User: The target is a HEPN domain-containing protein from a Deltaproteobacteria bacterium.

Target sequence: MRSMQEEGLRLFREAESILKRDAQGALNEKAFNMVVRRAQEAVELALKGALKAMGIDYPKVHDVSPLFSEKLQEKRGVYAADVLERIEEISLWLSESRTPSFYFEREYGLEDAQRALHDAAFVMAEIRKFLFSEAVGGA

Starting minibinder: PPPPPSSEDESIQEAKELIEYLKVLLKGIKKKKIKPKYQKYQLMDVIEYLAEIMEEGEQGPGSGPNRPPAIRIQPPLSEIMRLLQEILDYVQ

The two are predicted to dock like this:
Amino acid sequence: MRSMQEEGLRLFREAESILKRDAQGALNEKAFNMVVRRAQEAVELALKGALKAMGIDYPKVHDVSPLFSEKLQEKRGVYAADVLERIEEISLWLSESRTPSFYFEREYGLEDAQRALHDAAFVMAEIRKFLFSEAVGGA
Amino acid sequence: PPPPPSSEDESIQEAKELIEYLKVLLKGIKKKKIKPKYQKYQLMDVIEYLAEIMEEGEQGPGSGPNRPPAIRIQPPLSEIMRLLQEILDYVQ
């Protein structure tokens, strides 16, 4: 049977795979909207993995970053407030790719795809620090 | 062994989780921490999920077409809609 920490780590590893394989694959095919979409999916799973590892229930929405930020602000000293704000802003701008009309409202270019990959990598690095620290269990 | 929770109990729990999430979201919006253009994507996400819960009330994801949902999250729906309306009033 899998603990909540093990399940959180499994979700994080899946997020890493999406970013390194699927988002990069879309970039190689110049499918820039899909790069942003895959980056959003990776960030979503990483944040859900962190919440799961903390034993925090979350709705199955795509953007759980407000809940993540709220819960990490309660854990004094784990992240600086500007780091939490940046994670939340990254998740929010990537969410543009999920709108039903994004194809008619916005087409992403190479610069957007590269920003999405860079921003998703930032979130992965921060969540990795969290998952491998003792702050998940408290102390 | 005790029976599994009913799908109605699961739907009610999902609705309660969504209510708590919406309260957190509203708090952040009132603090003006997020640019208004991004807030619409959060709302679309919530609306899509709410529709999914209402349709899946008793059955799980990927259920076949053409059957009515047997259970809906009707009792907590008014609170969800109230919170959504309050958020919409703020993000104009």

Model: All structures and binding outcomes discussed here are computed predictions, with none measured.

User: What does Q13R/K27R/Y49N do to the binder? In helix 1, Q13 grazes target D57 and K27 forms a salt bridge with target E70. In helix 2, Y49 lies against target P59, K60 and V61.

Model: This design is predicted to bind better and becomes the incumbent. R13 finds no lasting partner, R27 keeps the bridge, and N49 touches only target K60. Binder E14 now pairs with that lysine, and binder Q42 hydrogen-bonds to target D63, though binder Y21 loses target P66. The new polar links may help, but no single change can take the credit.

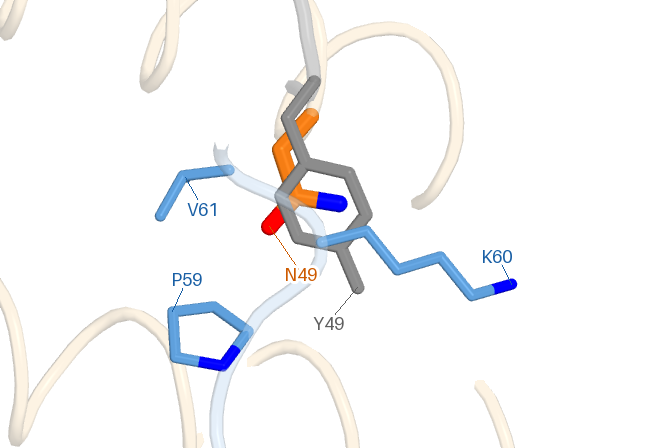
Y49N beside target P59, K60 and V61, with the old side chain gray, the new one orange and target residues blue. Throughout, dashed lines are the polar contacts of just the one model drawn; the text counts only contacts that most of the models share.

User: What about Y21N? This helix 1 tyrosine rests on target P59 and V61 and hydrogen-bonds to the backbone of D63.

Model: The change is predicted to be severely damaging, and no reliable binding pose emerges. Small, polar asparagine probably cannot cover the nonpolar patch that the ring occupies.

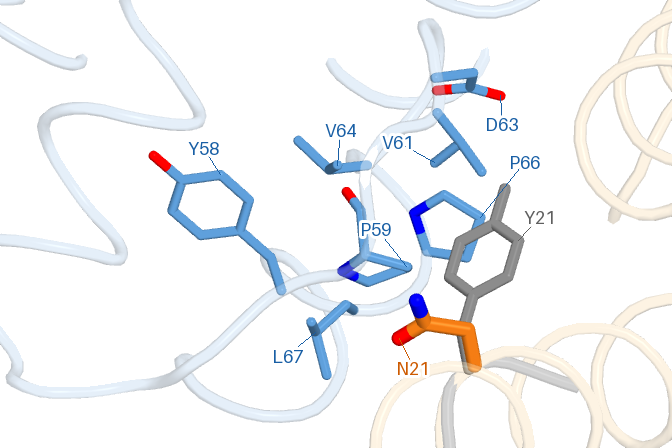
Y21N laid onto the earlier pose, near target P59, V61, D63 and L67.

User: How does L25R/I34V/Y38W fare? L25 in helix 1 contacts target P66, I34 in the following loop brushes target L92, and Y38 in helix 2 meets target L92 and W93.

Model: It is predicted to be tolerated, without displacing the incumbent. R25 still reaches target P66, while V34 and W38 have no consistent contact. Binder Q42 loses its hydrogen bond, but binder Y41 gains contact with target L92 and S95, including a bond to the L92 backbone, which may compensate.

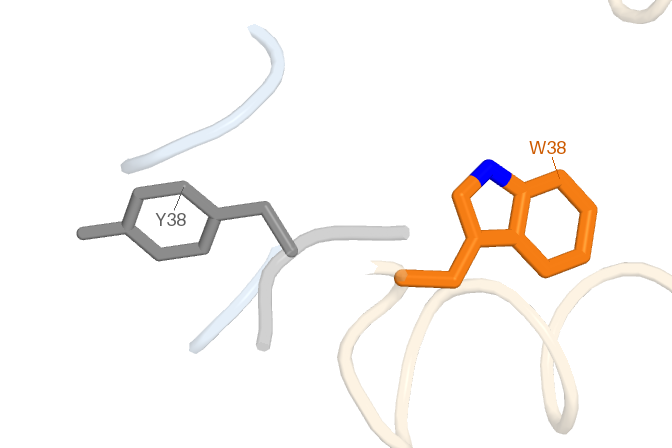
Y38W with the old binder laid onto the new pose, and no target residue close enough to draw.

User: And Y21F/V24A, in helix 1? Y21 has its ring contacts and backbone bond, while V24 touches target P66, L67 and E70.

Model: Predicted binding is essentially unchanged, so the incumbent stays. F21 gives up the hydrogen bond but spreads across target P59, V61, V64, P66 and L67. A24 retains target L67 and E70. This suggests that the ring matters more than its hydroxyl.

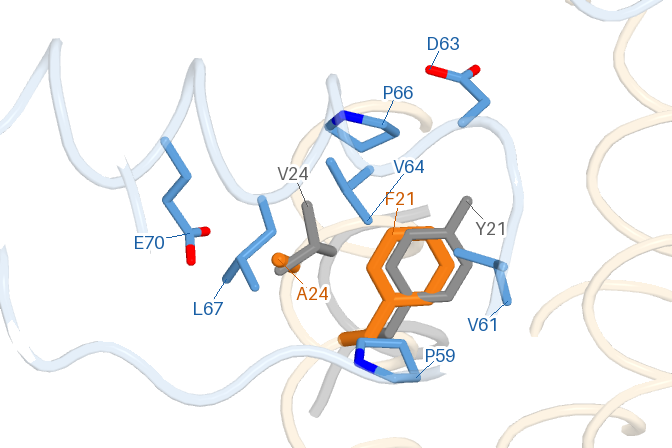
Y21F/V24A among target P59, V61, P66, L67 and E70.

User: What happens with Y41M? The helix 2 tyrosine leans on target E96 and T99.

Model: Y41M is predicted to stabilize the complex, and this design is the new incumbent. M41 settles against target L92, S95 and T99, while binder Y38 gains contact and a hydrogen bond with target E89. A flexible, nonpolar side chain probably fits here more easily than a rigid ring. Because the change comes alone, the gain belongs to it.

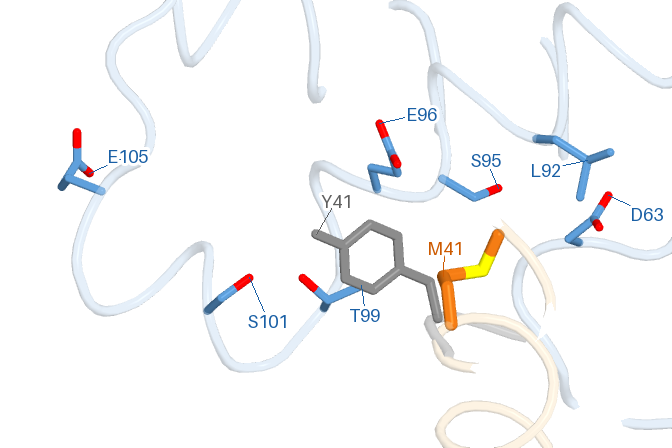
Y41M near target L92, S95, E96 and T99.

User: What of E14D/R27S/Y38D? In helix 1, E14 pairs with target K60 and R27 with target E70. In helix 2, Y38 bonds to target E89 and also touches L92, W93 and E96.

Model: The design is predicted to bind worse and is set aside. D14 keeps its salt bridge, but S27 loses hold of the target and D38 retains only target L92. Losing the bridge to E70 could be costly, as could placing an acid near target E89 and E96. This design cannot separate those effects.

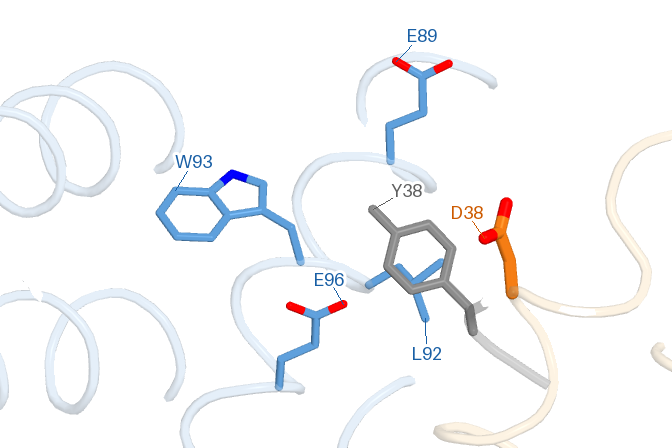
Y38D beside target E89, L92, W93 and E96.

User: How about Y21H/E48L/E52Q? Y21 sits on target P59 and V61 and bonds to the D63 backbone. In helix 2, E48 skims target P100 and E52 has no regular partner.

Model: These changes are predicted to destabilize the complex greatly. H21 still touches target P59 and V61 but lacks the backbone bond, and neither L48 nor Q52 engages. Binder L18 loses target P59, and binder Y38 loses target E89. Since phenylalanine also lacks that bond, histidine's smaller, more polar ring is a likelier cause, although the other changes may contribute.

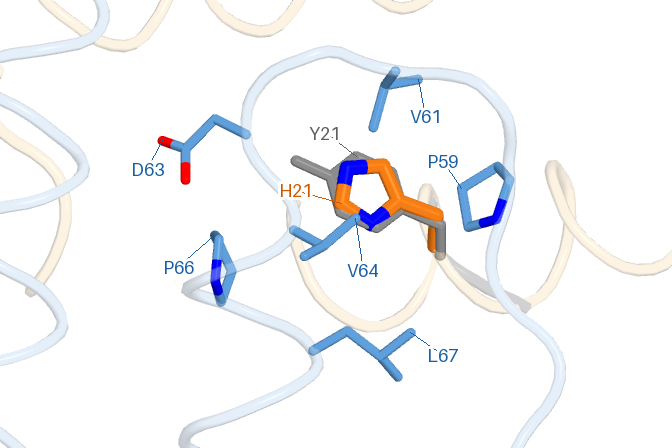
Y21H near target P59, V61, D63 and L67.

User: What does E17R/N49Y do? E17 in helix 1 lies along target D57, Y58 and P59, close to the like charge of D57. N49 in helix 2 touches target K60.

Model: The pair is predicted to be damaging, and the incumbent stands. R17 does form a salt bridge with target D57, Y49 contacts target K60 and V61, and binder K37 pairs with target E96. However, binder E14 loses target K60 and binder Y38 loses target E89. The E14 bridge is also absent from the starting design, so tyrosine at 49 may interfere with it.

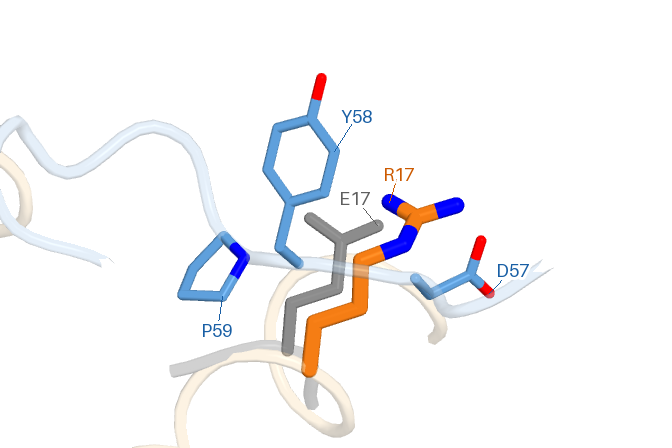
E17R alongside target D57, Y58 and P59.

User: And Y21R/K35R/E48R? Y21 covers target P59 and V61, K35 in the loop pairs with target E89, and E48 in helix 2 only grazes target P100.

Model: This design is predicted to bind far worse, with no credible pose to inspect. Exchanging the ring at 21 for a charged chain on a nonpolar patch is the likeliest problem, but the other arginines are not cleared.

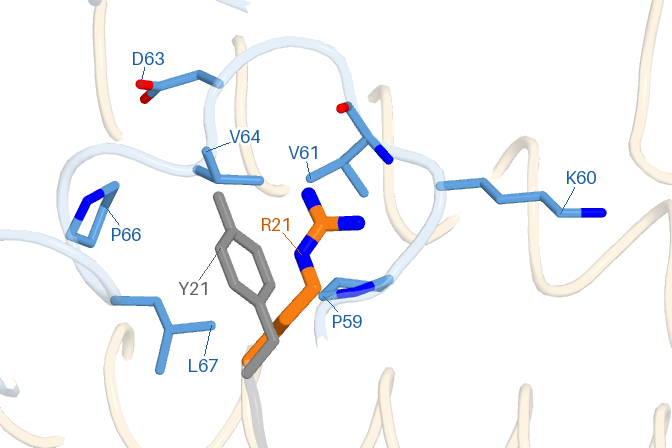
Y21R laid onto the earlier pose, near target P59, V61, D63 and L67.

User: What comes of E17A/Q42L? E17 still sits close to target D57, and Q42 in helix 2 touches target L92.

Model: The combination is predicted to be advantageous and takes over as the incumbent. A17 keeps contact with target D57, Y58 and P59 without the charge repulsion. L42 meets target D63 and L92, and binder Y21 now reaches target L67. Relieving repulsion and pairing leucine with leucine are both plausible gains, though neither is isolated.

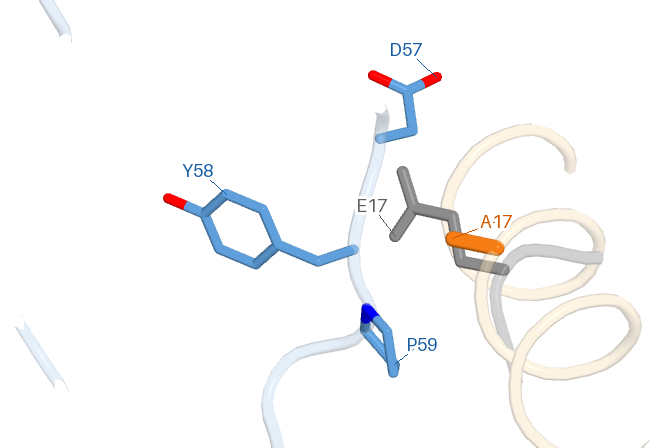
E17A alongside target D57, Y58 and P59.

User: How does G28R/P69A do? Neither G28 in helix 1 nor P69 in a later binder loop has a lasting target contact.

Model: The prediction is neutral, and the changes are not kept. R28 lies against target P66, forms salt bridges with E70 and E88, and hydrogen-bonds to Q73, while binder A69 stays uninvolved. Target P66 gains binder L42 but loses binder V24. The contacts do not explain the lack of benefit.

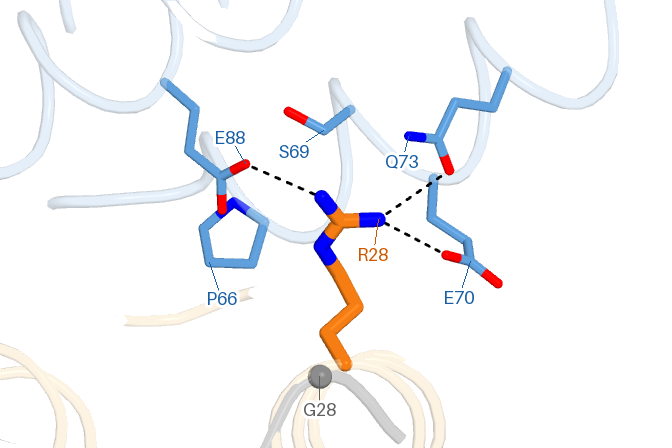
G28R near target P66, E70, Q73 and E88.

User: What about Y21I/V24D in helix 1? Y21 now touches target P59, V61 and L67 and bonds to the D63 backbone. V24 rests against target P66, L67 and E70.

Model: A large loss of binding is predicted, and no dependable pose is found. Isoleucine is nonpolar but lacks a ring's flat reach, and D24 would put an acid beside target L67 and the negative E70. Either could be responsible.

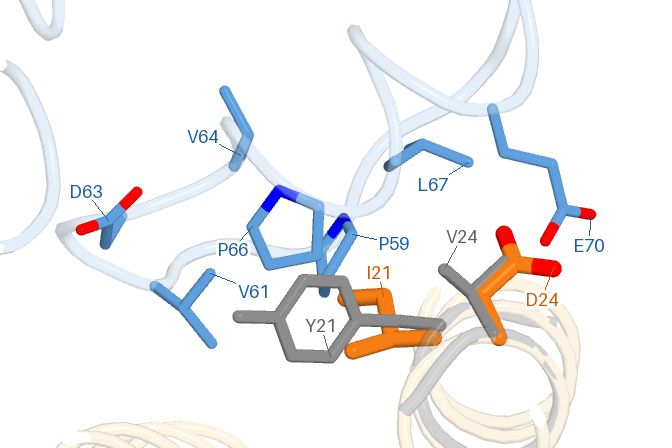
Y21I/V24D laid onto the earlier pose, near target P59, V61, P66, L67 and E70.

User: And Y38N alone? This helix 2 tyrosine bonds to target E89 and lies across L92, W93 and E96.

Model: It is predicted to be tolerated, leaving the incumbent in place. N38 keeps only target L92. Binder K35 loses its bridge to target E89, while binder M44 picks up target P100. The tyrosine's broad contact apparently contributes less than its size suggests.

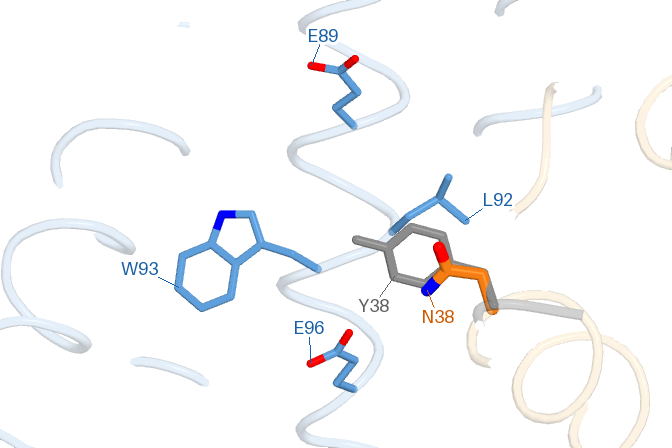
Y38N beside target E89, L92, W93 and E96.

User: What does G28R/S78D/Y90E give? G28 has no regular target partner, and neither do S78 and Y90 in helix 3.

Model: The design is predicted to bind about as well as the incumbent, which remains. R28 again reaches target P66, E70, Q73 and E88. Binder D78 and E90 do not engage the target, which probably explains why their charges are accepted.

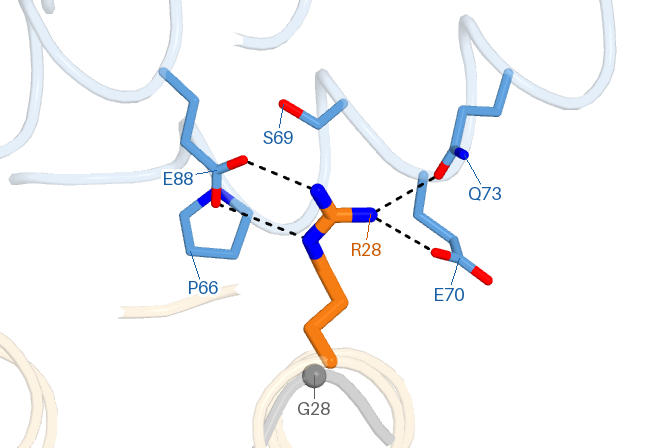
G28R beside target P66, E70, Q73 and E88.

User: How about V24I/G28R in helix 1? V24 contacts target P66, L67 and E70, whereas G28 contacts nothing consistently.

Model: Predicted stability hardly moves, so neither is adopted. I24 touches target L67 and E70 but not P66. R28 covers that proline and bridges to target E70 and E88, without the bond to Q73. Position 24 seems to accept nonpolar side chains of several sizes.

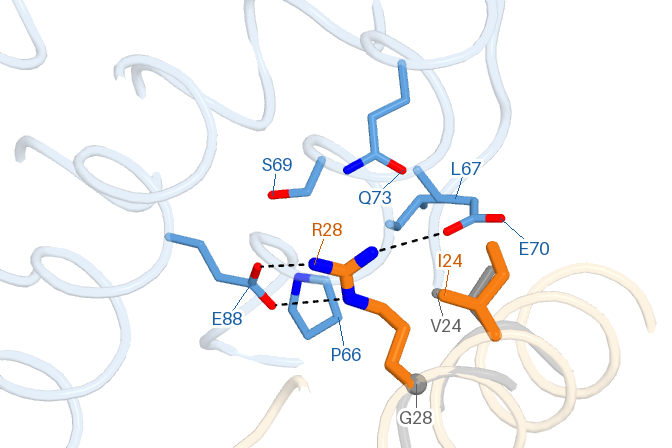
V24I/G28R among target P66, L67, E70 and E88.

User: What does G28R do by itself, starting from that same unengaged glycine?

Model: It too is predicted to be neutral, and the incumbent holds. R28 makes its salt bridges to target E70 and E88 and its bond to Q73, and it touches P66, which again trades binder V24 for L42. Companion changes are therefore unlikely to be hiding a gain. Perhaps the cost of shedding water and restraining arginine cancels the benefit.

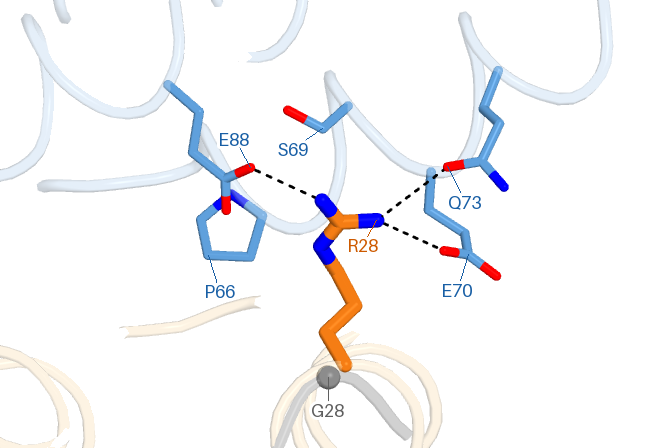
G28R with target P66, E70, Q73 and E88.

User: And Y38H, where the helix 2 tyrosine meets target E89, L92, W93 and E96?

Model: Y38H is predicted to be tolerated but is not carried forward. H38 touches target L92 and E96 and hydrogen-bonds to the latter. Binder K37 gains a bridge to target E96 as binder K35 loses its own to target E89. These polar links appear to be interchangeable.

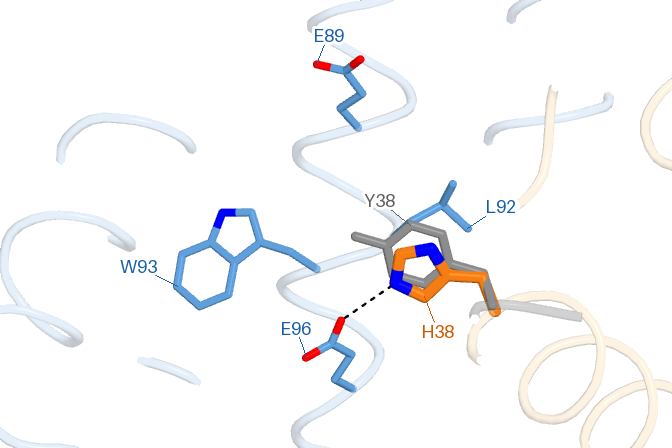
Y38H beside target E89, L92, W93 and E96.

User: Which design is best overall, and what does this target want?

Model: The best is the incumbent carrying Q13R/E17A/K27R/Y41M/Q42L/Y49N. It is predicted to bind far better than the start, with a confidently modelled interface.

Final sequence: PPPPPSSEDESIREAKALIEYLKVLLRGIKKKKIKPKYQKMLLMDVIENLAEIMEEGEQGPGSGPNRPPAIRIQPPLSEIMRLLQEILDYVQ

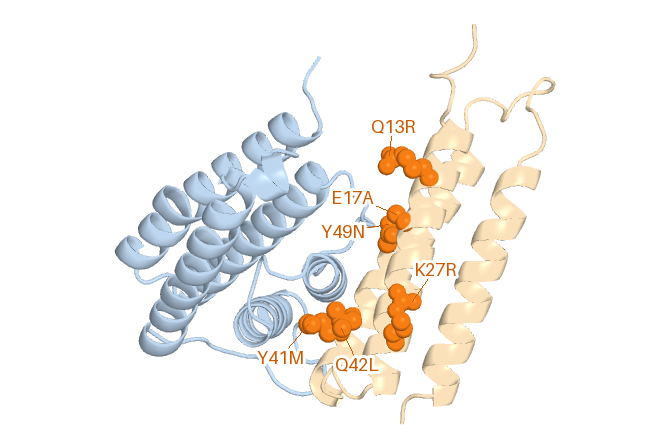
The final complex, with the target pale blue, the binder pale orange and side chains that differ from the start as orange spheres.

Above all, the predictions favor tyrosine or phenylalanine at binder position 21, over target P59, V61 and L67. Nearby, they favor a nonpolar residue at 24 and alanine at 17, facing target D57. In helix 2, they favor methionine at 41 and, with less certainty, leucine at 42, both against target L92. Binder D45 bonds to the backbone of target H62 and D63, but its importance is untested.

Around this core, the favored design pairs binder R13, E14, R27 and K35 with target D57, K60, E70 and E89, respectively, and keeps a small polar residue at 49. Binder position 38 is permissive, and extra salt bridges from 28 bring no predicted gain. The predictions argue most strongly against losing the six-membered ring at 21. More tentatively, they argue against acids at 17, 24 or 38, where the target already presents negative charge.